# Designing a minibinder for a Staphylococcus NUMOD4 domain-containing protein

The target is a NUMOD4 domain-containing protein from an unclassified Staphylococcus.

Target sequence: MSYEEIWKDIEGYEGIYQVSNKGKVKSLKRIILKSDGKKQLIHERVLQPQDSGHGYYRVNLYKDKKEKSISVHSLVLETFTNKRVKGRVINHIDGDKSNNKLINLEWCTPKENTRHGYENGLMKKGEKHSQAKLKDVQILDIRRIYSEGESSQRYLARKFNVTQATIWRIVNNKSRYDSEVNV

Starting binder: SKPFTLEELFAIYMNDYLEDYAQKRLKVLVAEILLAGAKNKAEEIKKAKKEAQEASKAAKRRGFRRFARMASRAGLADPEKIKELEEKVEGFLN

Every structure and binding outcome described here is a computational prediction, not a measurement.

## Helix 1 and the edge of helix 3

The first mutant changes binder Asp16 to Gln and Gln23 to Glu, both in helix 1. Asp16 rests against target Tyr3 and Ile103, while Gln23 has no stable contact. The predicted effect on binding is an improvement, and this becomes the working design. Gln16 keeps Ile103, leaves Tyr3 and meets target Asn21, hydrogen bonding to its backbone. The longer amide may suit that spot, but neither substitution is tested alone.

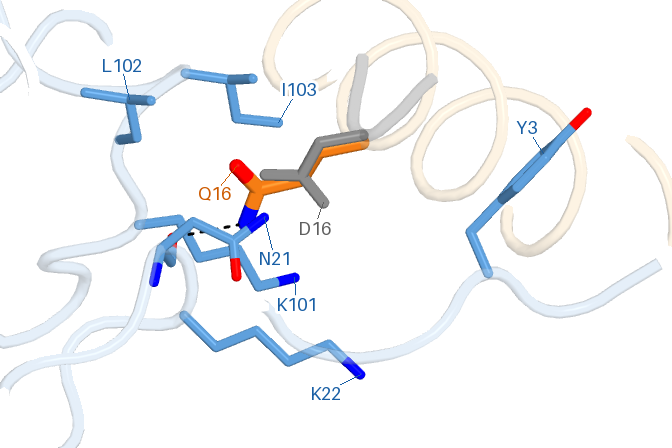
Asp16 to Gln near target Tyr3, Asn21 and Ile103, with the old side chain gray, the new one orange and target residues blue. The close-ups each come from a single predicted structure, whose polar contacts are dashed; the text counts only contacts that most of the models share.

Further along helix 1, Ala31, which makes no lasting contact, goes to Glu. According to the prediction, this mutant binds better than the working design, and it takes over. Glu31 forms no persistent contact either, and binder Glu19 loses some of its hold on the target's N-terminus, so contacts do not explain the gain.

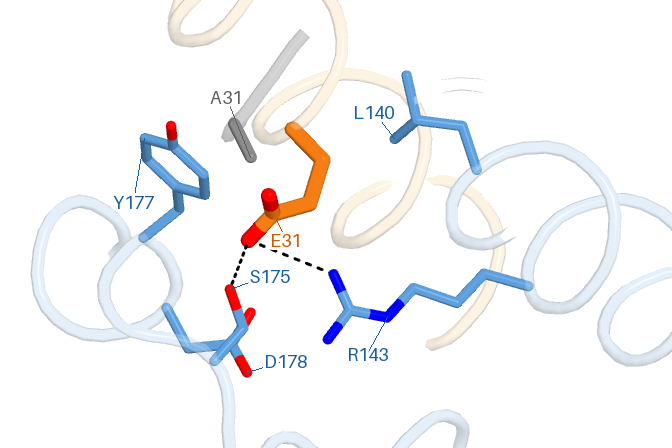
Ala31 to Glu near target Leu140, Arg143 and Tyr177, with the old binder overlaid on the new pose.

Consider Glu31 to Tyr together with Arg66 to His. Glu31 is free of the target, whereas Arg66, in helix 3, lies against target Ile93 and hydrogen bonds to the backbone of Ile103 and Gly149. Predicted affinity falls sharply, and the pair is dropped. His66 keeps Ile93 but trades the backbone bonds for one to target Glu150, and binder Met70 loses target Leu77. Tyr31 engages nothing. Either substitution could be responsible.

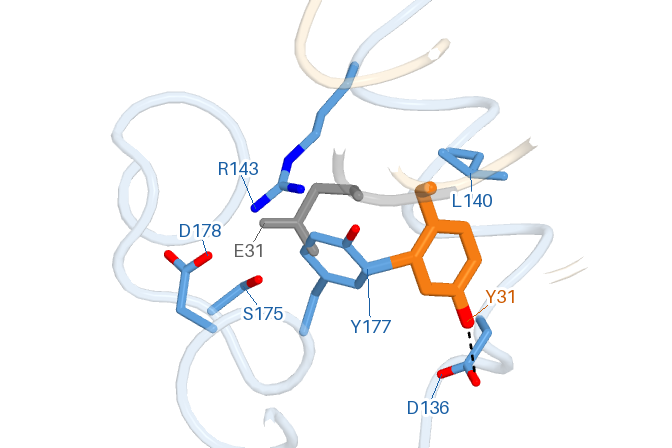
Glu31 to Tyr, with target Leu140, Arg143 and Tyr177.

The next mutant returns Gln16 to Asp, at the binder's contact with target Asn21 and Ile103. The binding outlook is likely neutral, so Gln stays. Asp16 touches Tyr3 and Ile103, hydrogen bonds to Asn21 and forms a salt bridge with target Lys22, as does binder Glu19. Either polar residue seems to find partners here, which cautions against crediting the first gain to Gln16 alone.

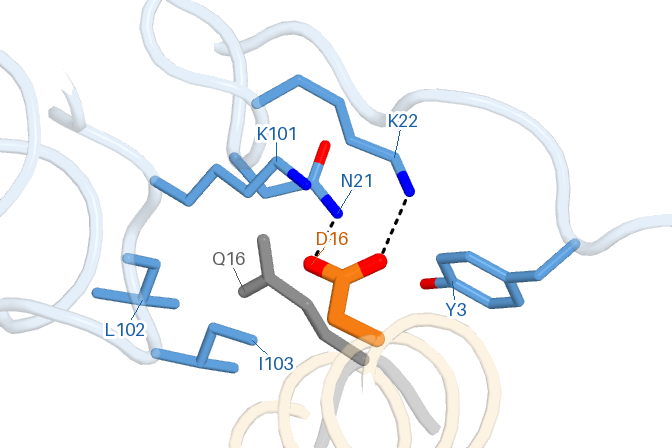
Gln16 to Asp among target Tyr3, Asn21, Lys22 and Ile103.

Leu34 to Glu, in helix 1, comes with Arg66 to Ala. Leu34 has no regular partner in the working design, and Arg66 meets target Ile93, Ile103 and Gly149. The pair is predicted to be neutral for binding and is not kept. Neither new residue holds the target, but the binder shifts, bringing its Ile12 against target Phe80 and its Tyr21 against Glu150. These contacts may compensate, and Arg66 appears dispensable in this setting.

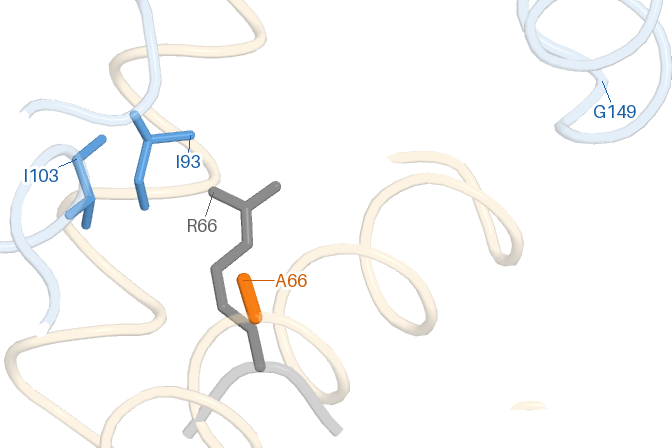
Arg66 to Ala, with target Ile93, Ile103 and Gly149.

## Helix 1 from Leu9 to Tyr21

Binder Leu9 sits against target Phe80 and Thr81. Swapping in Asn is expected to leave a much weaker binder, so Leu stays. The mutant has no reliable docked position. A polar amide is probably a poor substitute for a hydrocarbon side chain against the phenylalanine ring.

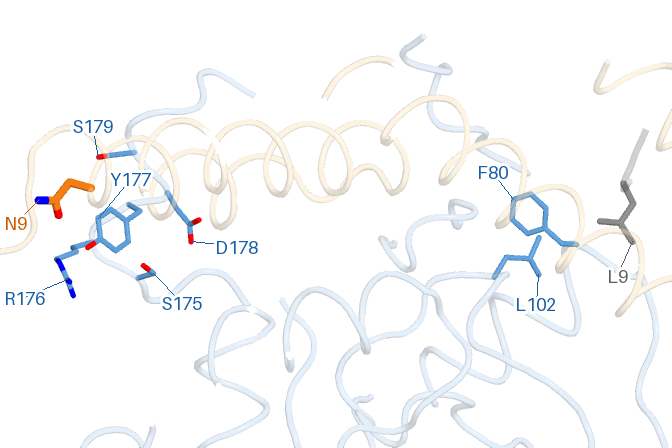
Leu9 to Asn, overlaid on the earlier pose, with target residues including Phe80 and Leu102.

Tyr21 to Gln alters a binder residue that touches target Ser147 and Glu148 in the starting design but has no stable partner now. The computed effect on binding is a reduction, and the substitution is discarded. Gln21 is also unengaged, and binder Gln16 even adds a hydrogen bond to target Asn21. The contacts leave this loss unexplained.

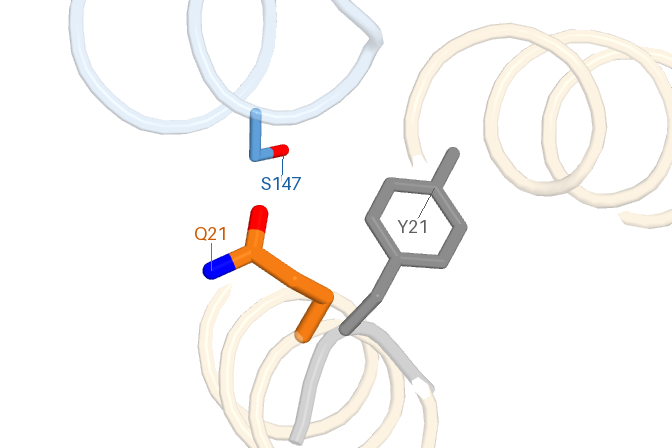
Tyr21 to Gln beside target Ser147.

Tyr13 to Val replaces a binder ring that lies on target Leu102 and Ile103 and hydrogen bonds to the Ile103 backbone. The prediction has this mutant binding far worse than the working design, which stands. No dependable complex emerges. Valine is hydrophobic, but it probably lacks the reach to cover this patch and has no hydroxyl to offer.

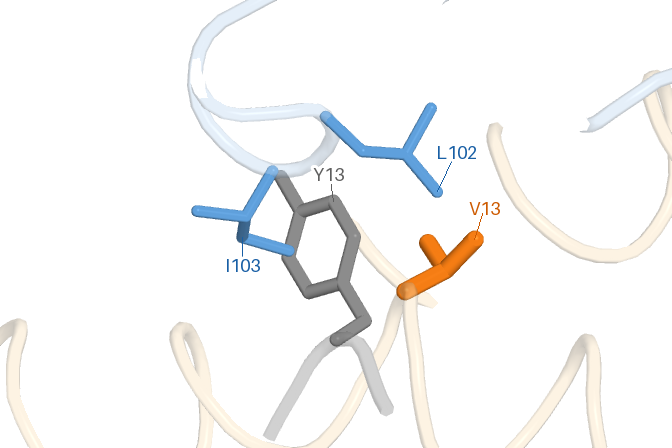
Tyr13 to Val, with target Leu102 and Ile103.

Now take Tyr13 to Gln with Gln16 to Met. Both original residues touch target Ile103, with Tyr13 also covering Leu102 and Gln16 bonding to Asn21. Modelled affinity is greatly lowered, and neither is retained. The binder's placement becomes uncertain. Given the valine result, losing the tyrosine may be enough, so little can be concluded about Met16.

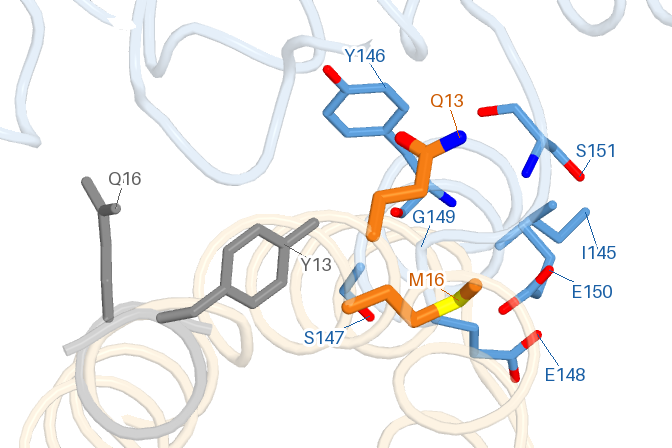
Tyr13 to Gln and Gln16 to Met, overlaid on the earlier pose, with target Ile145 through Ser151.

## The N-terminal loop and helix 2

Gln16 to Asp appears again, this time with Gln53 to Glu in helix 2. Gln16 meets target Asn21 and Ile103, and Gln53 only grazes target Met1. The outlook for binding is strongly negative, and the working design is unchanged. Asp16 again pairs with Asn21 and Lys22, though it leaves Ile103, while Glu53 has no lasting contact. Since Asp16 alone is neutral, suspicion falls on Glu53 or the combination, for reasons the contacts do not reveal.

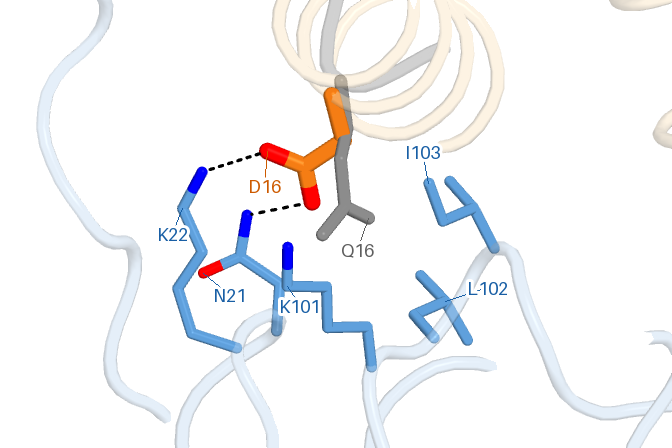
Gln16 to Asp, with target Asn21, Lys22 and Ile103.

Pro3 to Leu changes the binder's N-terminal loop where it touches target Asn82. It is predicted to be highly unfavorable, so Pro stays. Leu3 still meets Asn82, but the binder moves, and three contacts disappear: its Ser1 with target Lys8, its Arg66 with Ile103, and its Met70 with Leu77. Proline's rigidity may hold the loop in a shape that helps seat the whole binder.

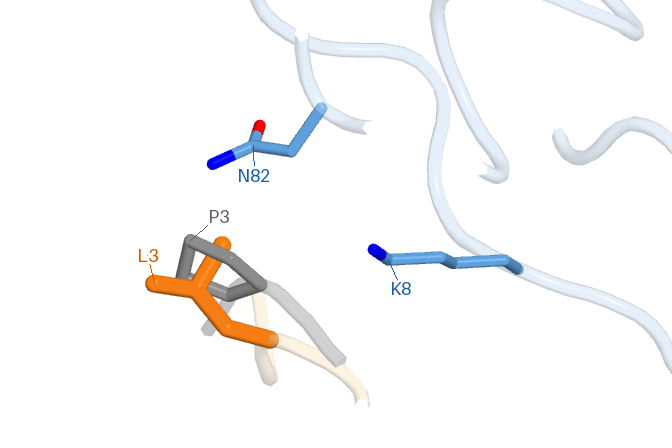
Pro3 to Leu, with target Lys8 and Asn82.

Ile45 in helix 2 and Arg65 in helix 3 both lack stable target contacts. Swapping in Gln at 45 and Phe at 65 is expected to weaken binding greatly, and both are set aside. The new residues are also unengaged, yet the pose changes. An effect on the binder's own helix packing is possible, but the contacts identify no cause.

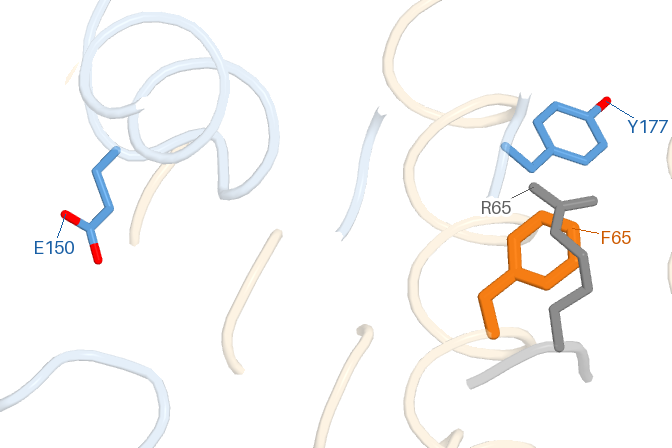
Arg65 to Phe, with target Glu150 and Tyr177.

## Helix 1 and helix 3 together

Tyr13 to Glu places an acid at the binder's contact with target Leu102 and Ile103. The predicted effect is a large reduction in binding, and Tyr is retained. The model finds no convincing placement. Like Val and Gln, Glu lacks the broad ring and hydroxyl, and burying its charge against hydrophobic residues would likely add a cost.

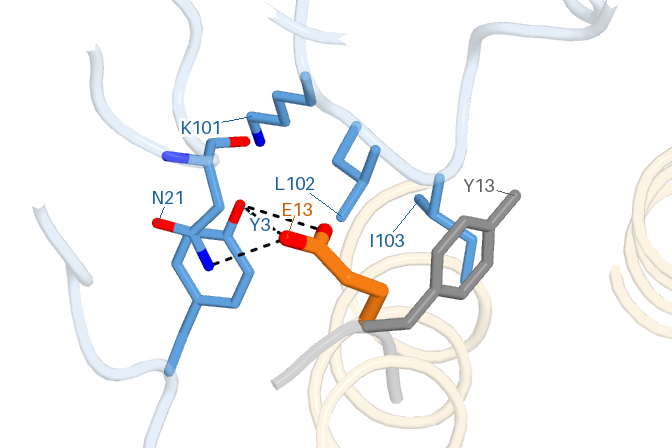
Tyr13 to Glu, with target Lys101, Leu102 and Ile103.

Tyr21 to Leu is paired with Ala59 to Asp in helix 3, and neither original residue keeps a target contact. According to the prediction, this mutant binds better, and it becomes the working design. The pose shifts, although neither Leu21 nor Asp59 settles against the target. The benefit is presumably indirect and cannot be assigned to one substitution.

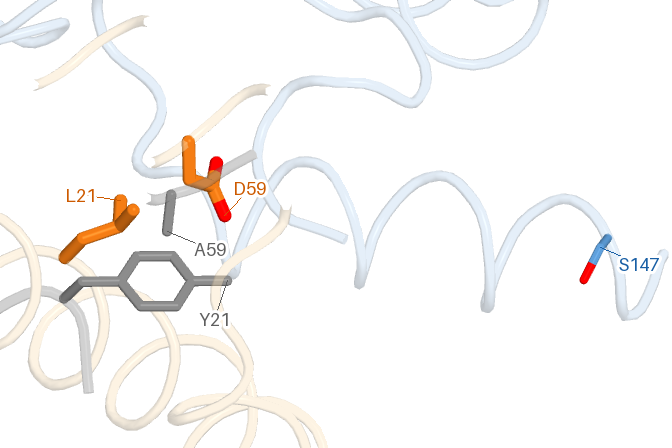
Tyr21 to Leu and Ala59 to Asp, with target Ser147.

Consider Gln16 to Tyr with Arg73 to Trp. Gln16 meets target Asn21 and Ile103, while Arg73, in helix 3, forms salt bridges with target Glu106 and Glu112 and bonds to the Trp107 backbone. Predicted affinity drops steeply, and the pair is rejected. No trustworthy pose remains. Tryptophan cannot replace the charge pairing, a plausible cause, though the bulk of Tyr16 may also matter.

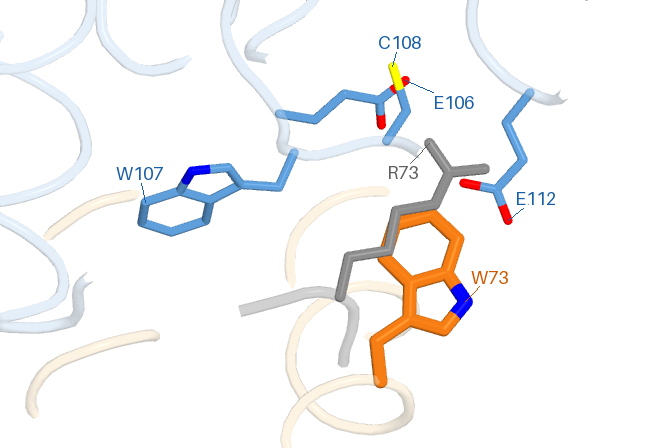
Arg73 to Trp, overlaid on the earlier pose, with target Glu106, Trp107 and Glu112.

Tyr13 to Leu with Arg73 to Phe alters the binder's contacts with both target Leu102 and Ile103 and the target's acidic pair, Glu106 and Glu112. The binding outlook is very poor, and neither is adopted. Docking is again uncertain. Leu offers no ring or hydroxyl and Phe no charge, so either loss could account for the result.

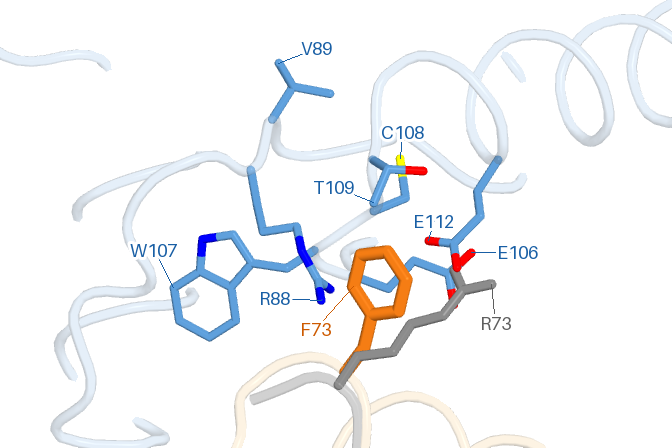
Arg73 to Phe, overlaid on the earlier pose, with target Glu106, Trp107 and Glu112.

## The interface as a whole

The best design carries Asp16 to Gln, Tyr21 to Leu, Gln23 to Glu, Ala31 to Glu and Ala59 to Asp. It is predicted to bind far better than the starting binder, with a confidently modelled interface.

Final binder: SKPFTLEELFAIYMNQYLEDLAEKRLKVLVEEILLAGAKNKAEEIKKAKKEAQEASKADKRRGFRRFARMASRAGLADPEKIKELEEKVEGFLN

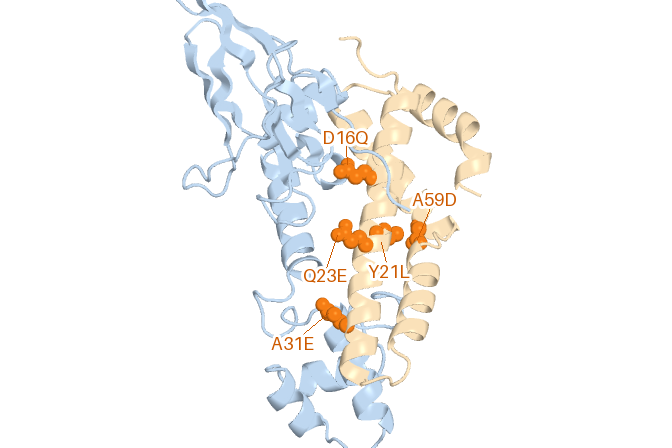
The final complex, with the target pale blue, the binder pale orange and side chains that differ from the start as orange spheres.

The predictions favor a hydrophobic residue at binder position 9 against target Phe80 and Thr81, tyrosine at 13 over Leu102 and Ile103, and proline at 3 beside Asn82. Position 16 accepts Gln or Asp near target Asn21. Arginine at 73 complements target Glu106 and Glu112, although it is only ever replaced alongside another residue. Arg66 seems less essential. Binder Phe4 on target Phe80, Met70 on Leu77 and Thr81, and the salt bridges from Asp20 to target Lys101 and Arg69 to target Glu106 persist but are untested.

The models argue against Asn at 9, Leu at 3, smaller or charged replacements for Tyr13, and probably aromatics at 73. Every predicted gain includes a new acidic residue without a stable target contact, but the mutants carrying Glu34 or Glu53 bring no gain, so added negative charge is no general rule. Positions away from the contacts can move predicted binding either way and are best tested singly.